The target is a bacterial DNA repair protein: MKNILQYKGYAGNVQFDPDDMIFYGRVMGMKKAHIAYEGKTVDDLVKDFRDAIDDYLNMCAEDGIEPEKPFKGTFNLRLDPELHKRLVVNAADQGMTLNAFVKGILEKSTAEGHRAG

The starting binder is a nanobody (VHH) of 120 residues: EVQLVESGGGLVKPGGSLRLSCAASGFTDSIRAMAWFRQAPGKEREFVSAIVGRGITFYADSVKGRFTISRDNAKNSLYLQMNSLRAEDTAVYYCAADRLKVIGDYMEYWGQGTLVTVSS

A model of the two together, with the target as the first chain:
């Protein structure tokens, strides 16, 4: 099940506020730009999401600003010491850097959008 | 046009609290986002917190849990409650507003800023 909207390379979450009876969300993975959207219906929400991203991209183009890319391929990860050790050892056993080994695991685990378990 | 006036800055000791206010006037009906930014001497202006649309809030990682943004729509005012202040929070704090639901250094309207100094 997905509660993620996607448009032009941006991904955003979807939440519901029962007190105000409104759907809303935020574009994920952004550090400098922050983009939000809302709507009283699913159709309004999706339109507002796409409009907010188009507005951002148009403003960037008009002002000569390079649009921020939300997923740069790097992040910090905190691991239990035992898991960290296993990753280092297994990478070494296969003649790989830790980064390459972990990247391979993540690709396999996420390529079909499931099987975390 | 929209005019923004900040107030509430001052000198405070580490661990102290301060509440900033931003009064908006003019054609505020079109404003879809309001935010606080800050700029320390010799540094680039950085995002602190924002309210977007009907009340979606954003916080910079460095201020989460210490700062609280709020808005009073009847008074067209934005507030920033700053608790557990640290020396690195010393900066000129700016109120910003925009007709888009996008927060960034390119926002359309800016206040003049209010100085917050956190020092022993």
């Amino acid at each position: 099940m997905k509660n993620i909207l996607q448009y032009k390379g941006y991904a955003g979450n979807v939440q519901f506020d029962p007190d105000d009876m409104i759907f809303y969300g935020r574009v994920m993975g952004m550090k400098k730009a922050h983009i939000a959207y809302e709507g009283k219906t699913v159709d309004d929400l999706v339109k507002d999401f796409r409009d907010a991203i188009d507005d951002y991209l148009n403003m960037c183009a008009e002002d000569g600003i390079e649009p921020e890319k939300p997923f740069k391929g790097t992040f910090n990860l905190r691991l239990d010491p035992e898991l960290h050790k296993r990753l280092v050892v297994n990478a070494a056993d296969q003649g790989m850097t830790l980064n390459a080994f972990v990247k391979g695991i993540l690709e396999k685990s996420t390529a079909e959008g499931h099987r975390a378990g | 046009e929209v005019q923004l006036v900040e107030s509430g800055g001052g000198l405070v000791k580490p661990g102290g609290s301060l509440r900033l206010s931003c009064a908006a006037s003019g054609f505020t009906d079109s404003i879809r986002a309001m935010a606080w930014f800050r700029q320390a001497p010799g540094k680039e202006r950085e995002f602190v917190s924002a309210i977007v649309g009907r009340g979606i809030t954003f916080y910079a990682d460095s201020v989460k849990g210490r700062f609280t943004i709020s808005r009073d729509n009847a008074k067209n005012s934005l507030y920033l409650q700053m608790n557990s202040l640290r020396a690195e929070d010393t900066a000129v704090y700016y109120c910003a507003a925009d007709r888009l639901k996008v927060i960034g250094d390119y926002m359309e309207y800016w206040g003049q800023g209010t100085l917050v100094t956190v020092s022993s």

The site combines target strands (Tyr24 to Arg26, Ala36 to Glu38), a loop carrying His34 and Ile35, and a helical surface where acidic residues accompany Tyr56 and Met59. The nanobody's CDR2 lies against the strands, while its CDR3 pairs with the backbone of target His34 and Ala36 and reaches the helical surface. Numbering is sequential along each chain, not an antibody scheme.

All structures and effects here are computed, not measured in experiments. Each mutant is made from the template, the best design up to that point, and mutations always refer to the binder.

What does Ile56→Tyr/Lys101→Trp do to the starting design?

Prediction: It is computed to be strongly unfavorable. In the template, Ile56 of CDR2 rests against target Tyr24, while Lys101 of CDR3 pairs with the backbone of target Ala36 and forms salt bridges to Glu38 and Asp48. The mutant cannot be placed reliably, so crowding by the larger rings is only a possible cause.

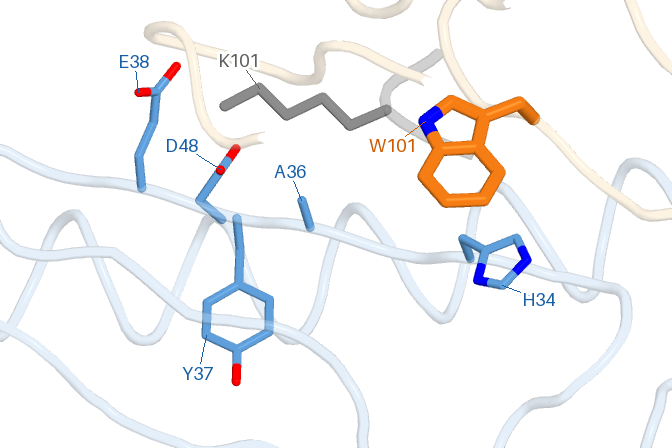
Lys101→Trp laid onto the template's pose near target Ala36, Glu38 and Asp48, with the old side chain gray, the new one orange and target residues blue. In every panel, a dashed line is a polar contact in that particular model; the text counts only contacts that most of the models share.

How does Arg54→Val/Gly55→Arg, within CDR2, compare?

Prediction: Computed binding is essentially unchanged, and the template stays. Arg54 touches target Ile22 and Glu38 and makes a backbone hydrogen bond to the latter, but sits near the like-charged Lys40. Val54 only grazes the target, whereas Arg55 gives a previously idle position salt bridges to target Asp17 and Asp20. Gains and losses may cancel.

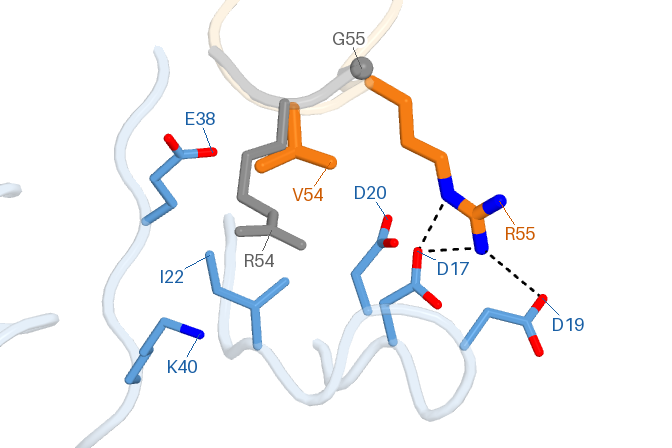
Arg54→Val/Gly55→Arg beside target Asp17, Asp20, Ile22 and Glu38.

What about the combination Arg54→Val/Lys101→Trp?

Prediction: This mutant is predicted to bind worse. No dependable binding geometry emerges, so its contacts are unknown. Both mutations remove a positive side chain from beside target Glu38, which may contribute.

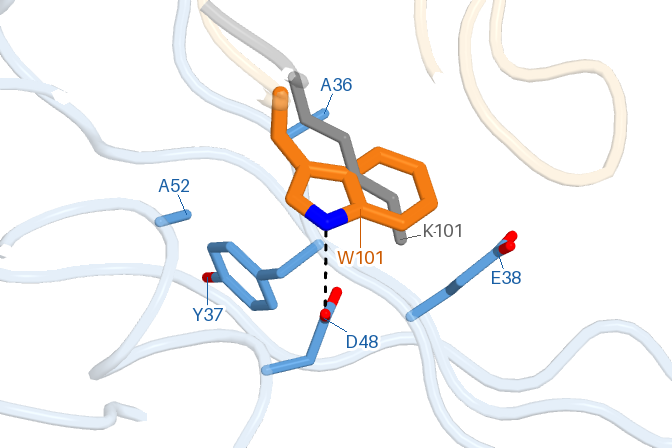
Lys101→Trp with target Ala36, Glu38, Asp48 and Ala52.

How does Arg54→Met/Lys101→Trp fare?

Prediction: It also underperforms in silico. Methionine is closer to arginine in length and flexibility than valine is, yet the placement remains uncertain. Suspicion falls on the shared tryptophan, although it is not tested alone.

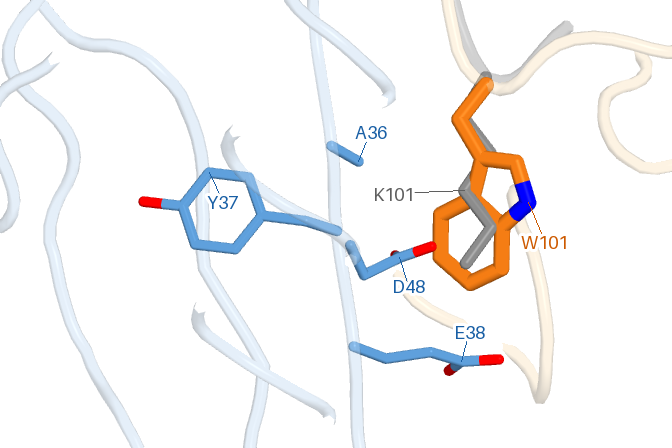
Lys101→Trp with target Ala36, Tyr37, Glu38 and Asp48.

What follows from Phe58→Thr/Leu100→Arg?

Prediction: The pair is predicted to diminish binding. Phe58 in CDR2 lies against target Arg26 and Ala36, whereas the small threonine merely brushes Arg26. In CDR3, Arg100 keeps the leucine's contact with target Asp55 and adds Met59, but forms no salt bridge. The lost aromatic surface plausibly outweighs that addition.

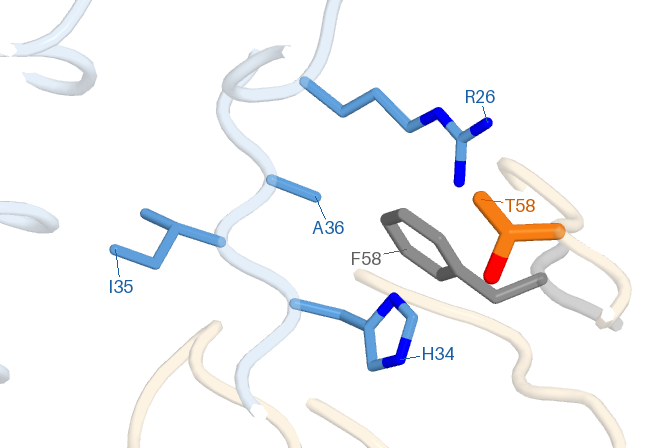
Phe58→Thr beside target Arg26, His34 and Ala36.

What happens with the CDR3 neighbors Leu100→Phe/Lys101→Trp?

Prediction: The change is computed to be unfavorable. Large rings replace the leucine against target Asp55 and the lysine bridging Glu38 and Asp48, and the model settles on no clear arrangement. Such bulk may interfere with the backbone pairing to target Ala36.

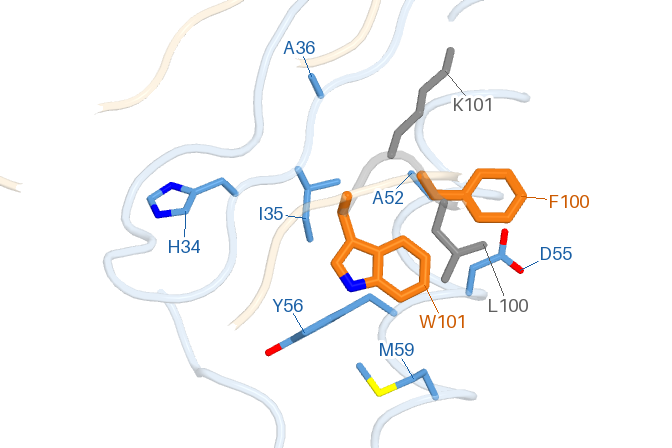
Leu100→Phe/Lys101→Trp with target Ala36, Asp55 and Tyr56.

What is the effect of Arg54→Gly/Tyr106→Asn?

Prediction: It is predicted to boost binding, and this mutant becomes the template. Gly54 keeps the backbone hydrogen bond to target Glu38, shedding both the arginine's packing and its charge near Lys40. In CDR3, Asn106 gives up the tyrosine's contact with target Tyr56, retains Met59 and Ile65, and hydrogen-bonds to Asp63. Either reduced repulsion or the new polar contact could be responsible.

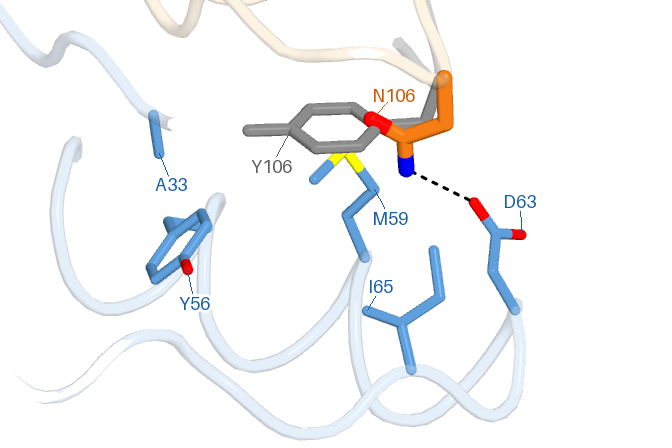
Tyr106→Asn among target Tyr56, Met59, Asp63 and Ile65.

How does this template respond to Phe58→Trp/Asp105→Leu?

Prediction: The mutant is predicted to bind far worse. Trp58 meets target Arg26, His34 and Ala36, as Phe58 now does. However, binder Ile56 loses Arg26 and Ala36, and binder Thr57 loses its backbone hydrogen bond to Arg26, suggesting that the larger ring displaces its neighbors. In CDR3, Asp105 only skims target Lys32, and Leu105 finds no lasting partner.

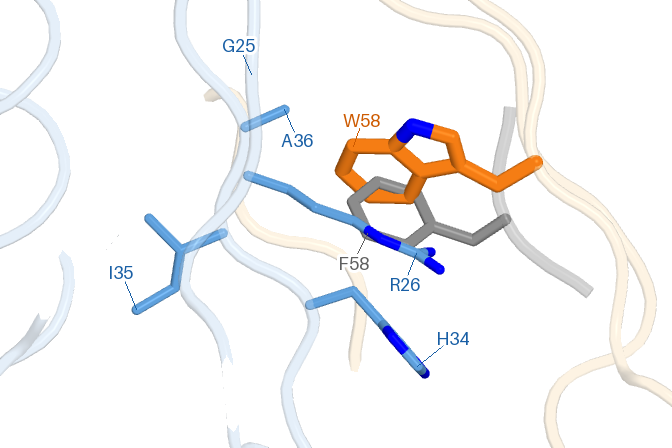
Phe58→Trp beside target Arg26, His34 and Ala36.

What does Gly54→Pro/Asn106→Asp bring?

Prediction: It underperforms by a wide margin in silico. Pro54 touches target Glu38 but loses the backbone hydrogen bond, consistent with proline having no amide hydrogen. Asp106 puts a negative charge beside target Asp63, the asparagine's hydrogen-bond partner, and loses Ile65. Binder Ile56 also slips off target Arg26. Both mutations could be costly.

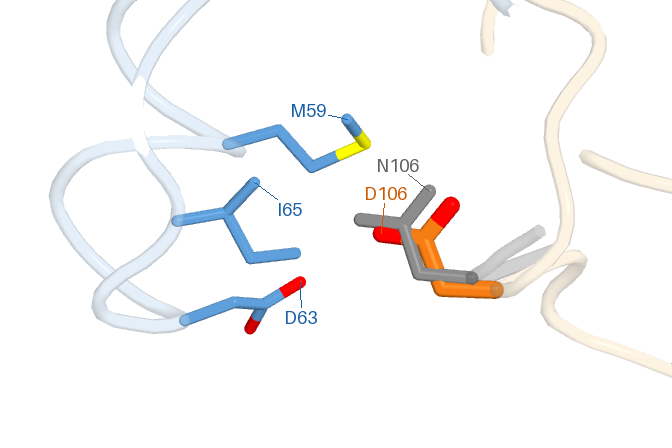
Asn106→Asp near target Met59, Asp63 and Ile65.

Where does Gly54→Arg/Lys101→Ser lead?

Prediction: It performs about like the template in silico and is not kept. Arg54 adds packing and a salt bridge to target Asp20, while binder Ile56 loses target Arg26. Ser101 forfeits the lysine's salt bridges but keeps the backbone pairing with target Ala36 and adds a hydrogen bond to that backbone. Binder Arg32, in CDR1, takes over the bridge to target Asp48, which may make the lysine dispensable.

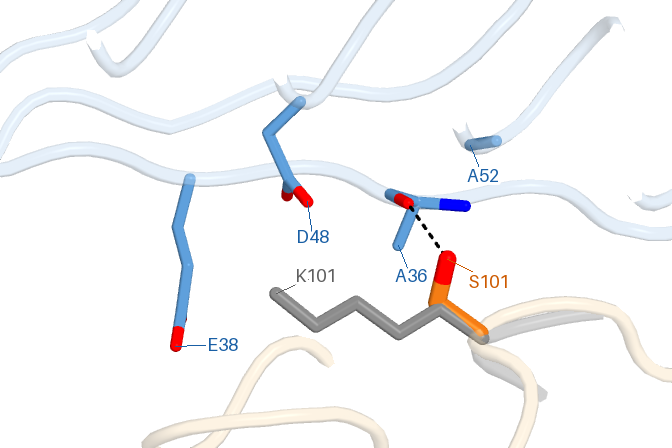
Lys101→Ser near target Ala36, Glu38 and Asp48.

How does Phe58→Ile/Ile103→Leu turn out?

Prediction: It is predicted to diminish binding sharply. In the template, Phe58 and CDR3's Ile103 both lean on target His34, and Ile103 also pairs with its backbone. The mutant has no trustworthy modelled complex to explain the loss. Since both replacements are hydrophobic, shape seems to matter at one or both positions.

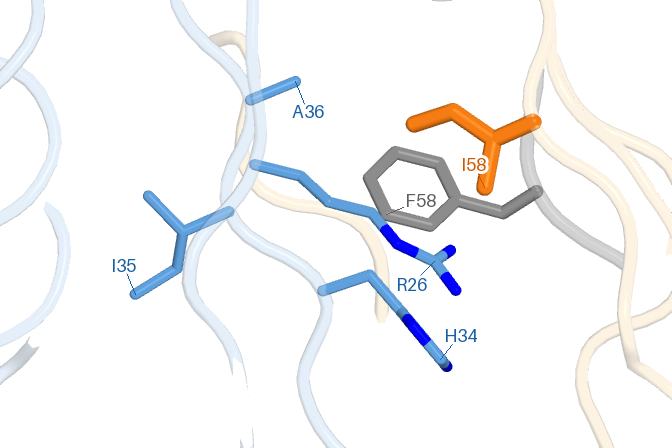
Phe58→Ile with target Arg26, His34 and Ala36.

What comes of Val102→Lys/Asn106→Trp in CDR3?

Prediction: Much worse binding is predicted. Val102 nestles against target Ile35 and Tyr56, whereas lysine trades Ile35 for Met59 and brings charge into a nonpolar patch. Trp106 spreads over target Ala33, Tyr56, Met59 and Ile65 but lacks the hydrogen bond to Asp63. Broader contact apparently does not make up for poorer chemical matching.

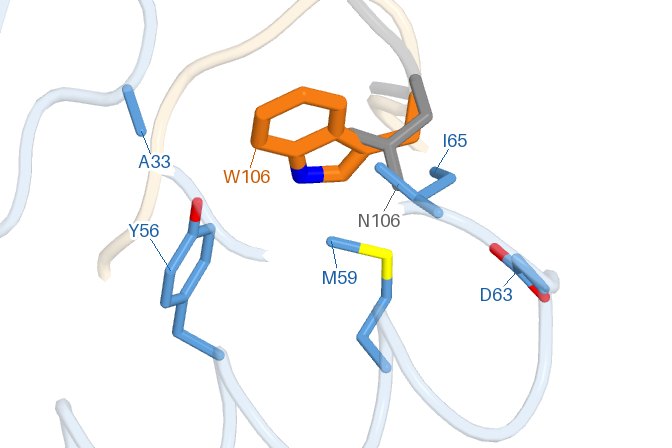
Asn106→Trp among target Ala33, Tyr56, Met59, Asp63 and Ile65.

And what of Gly54→Arg/Phe58→Tyr?

Prediction: This pair is computed to be highly unfavorable. Arg54 bridges to target Asp20 but sits near Lys40, and the backbone bond to Glu38 is gone. Tyr58 hydrogen-bonds to the backbone of target Gly25 and leaves His34. Binder Ile56 and Thr57 lose the same contacts as with Trp58, so accommodating the hydroxyl may shift CDR2.

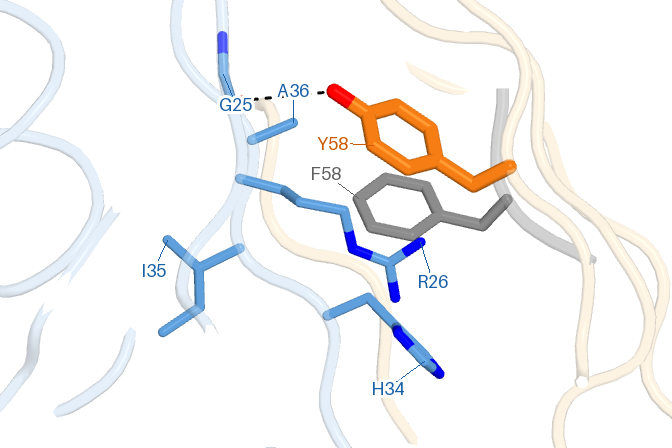
Phe58→Tyr beside target Gly25, Arg26 and His34.

What results from Ile56→Arg/Lys101→Tyr?

Prediction: The mutant falls far behind the template in silico. Ile56 fits among target Tyr24, Arg26, Ala36 and Glu38, where arginine could be repelled by Arg26. Tyrosine again puts a ring at binder position 101. Both explanations are tentative, because the mutant's position on the target is unresolved.

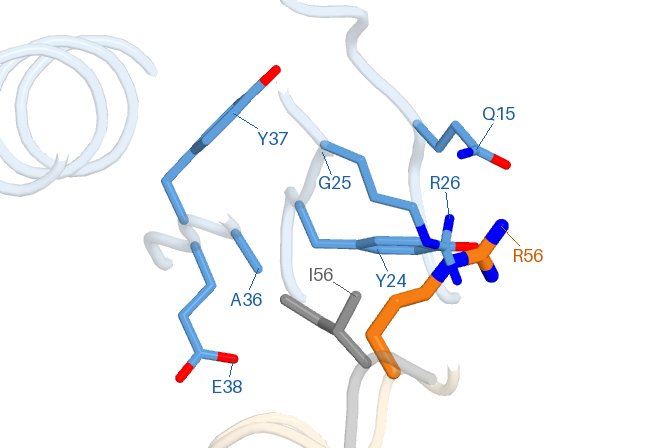
Ile56→Arg laid onto the template's pose near target Tyr24, Arg26, Ala36 and Glu38.

How does Lys101→Ser/Ile103→Val perform?

Prediction: It outperforms the template in silico and replaces it. Ser101 again exchanges the lysine's salt bridges for an extra hydrogen bond to the backbone of target Ala36, as binder Arg32 engages target Asp48. Val103 keeps the backbone pairing with target His34 without the isoleucine's packing, and binder Phe58 gains target Ile35. Smaller side chains may let CDR3 settle more easily, though neither mutation is isolated.

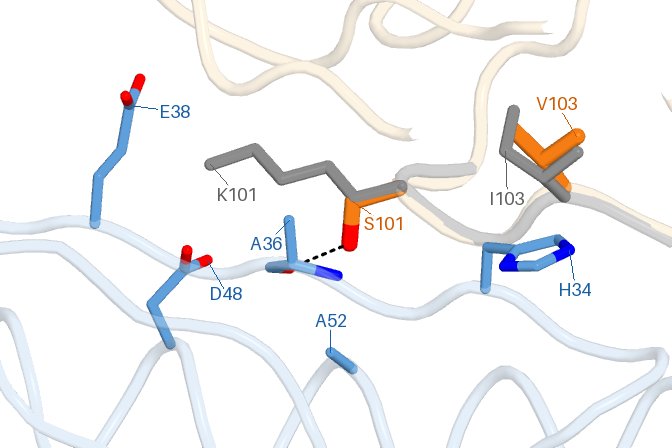
Lys101→Ser/Ile103→Val with target His34, Ala36, Glu38 and Asp48.

What does Phe58→Tyr/Leu100→Pro do?

Prediction: It is predicted to diminish binding greatly. Phe58 now spans target Arg26, His34, Ile35 and Ala36, and Leu100 touches Asp55, but the mutant's contacts cannot be assigned with confidence. Tyrosine may disturb CDR2, and proline may distort CDR3 just before its paired stretch.

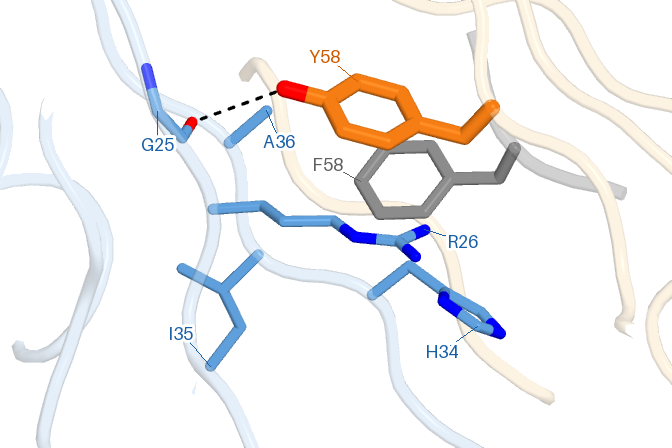
Phe58→Tyr with target Arg26, His34, Ile35 and Ala36.

What happens when CDR2 carries Gly53→Glu/Gly54→Val?

Prediction: The computed effect is very unfavorable. Gly53 hardly reaches target Glu38, whereas glutamate presses against Ala36, Tyr37 and Glu38, with its charge close to both Glu38 and Asp48. Val54 keeps the backbone bond to target Glu38 and adds contacts with Asp20, Ile22 and Tyr24, while binder Phe58 loses target Ile35. Repulsion is a likely cause, and lost glycine flexibility may contribute.

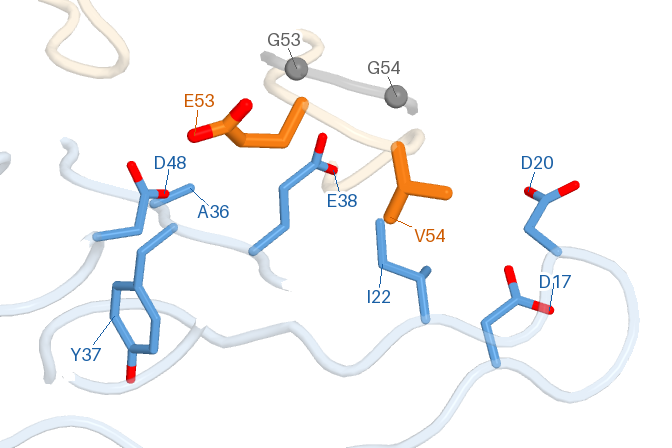
Gly53→Glu/Gly54→Val near target Asp20, Ile22, Glu38 and Asp48.

How does Leu100→Ile/Gly104→Thr in CDR3 compare?

Prediction: This mutant is predicted to bind better, and both mutations are kept. Ile100 preserves the contact with target Asp55. Where Gly104 only grazes target Lys32, Thr104 rests against Ala33 and Tyr56. Binder Ser101 loses its extra hydrogen bond but stays paired with target Ala36. The threonine's packing is a plausible source of the gain, although isoleucine may share the credit.

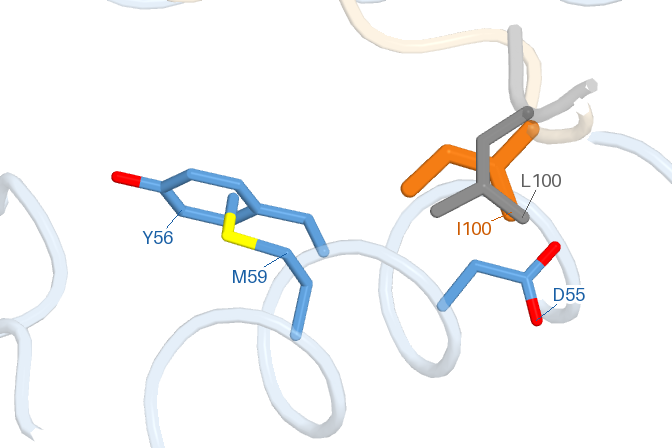
Leu100→Ile beside target Asp55, Tyr56 and Met59.

The best design overall carries Arg54→Gly/Leu100→Ile/Lys101→Ser/Ile103→Val/Gly104→Thr/Tyr106→Asn. It is predicted to bind far better than the starting nanobody, with a confidently modelled interface. Its sequence is: EVQLVESGGGLVKPGGSLRLSCAASGFTDSIRAMAWFRQAPGKEREFVSAIVGGGITFYADSVKGRFTISRDNAKNSLYLQMNSLRAEDTAVYYCAADRISVVTDNMEYWGQGTLVTVSS

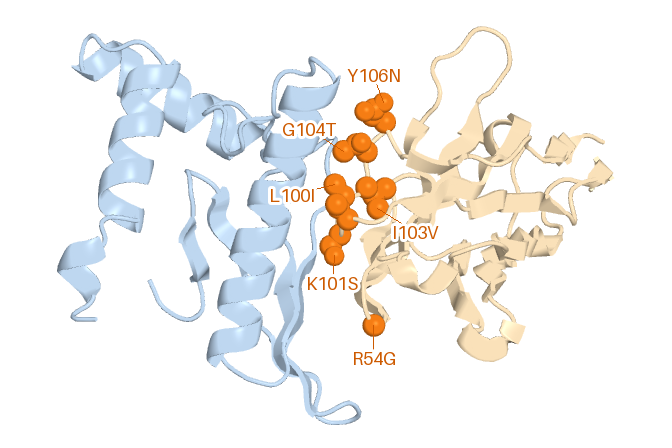
The final complex, with the target pale blue, the binder pale orange and side chains that differ from the start as orange spheres.

Against this target, the predictions favor a CDR3 whose backbone pairs with target Ala36 and His34 through compact residues, Ser101 and Val103. Around them, modest branched side chains supply the packing: Ile100 on target Asp55, Val102 on target Ile35 and Tyr56, and Thr104 on target Ala33 and Tyr56. The target's acids are met by a neutral hydrogen-bonding group or a positive charge, with binder Asn106 at Asp63, the backbone of binder Gly54 at Glu38, and binder Arg32 at Asp48.

In CDR2, they favor keeping the hydrophobic Ile56 and Phe58 against the target strands, with the Thr57 backbone bonded to target Arg26 and framework Phe47 against target His34. Every mutant that replaces Phe58 or puts an aromatic ring at 101 underperforms in silico, though always alongside another mutation. With the same caveat, the predictions argue against acids at binder positions 53 and 106, lysine at 102, and proline at 54 or 100.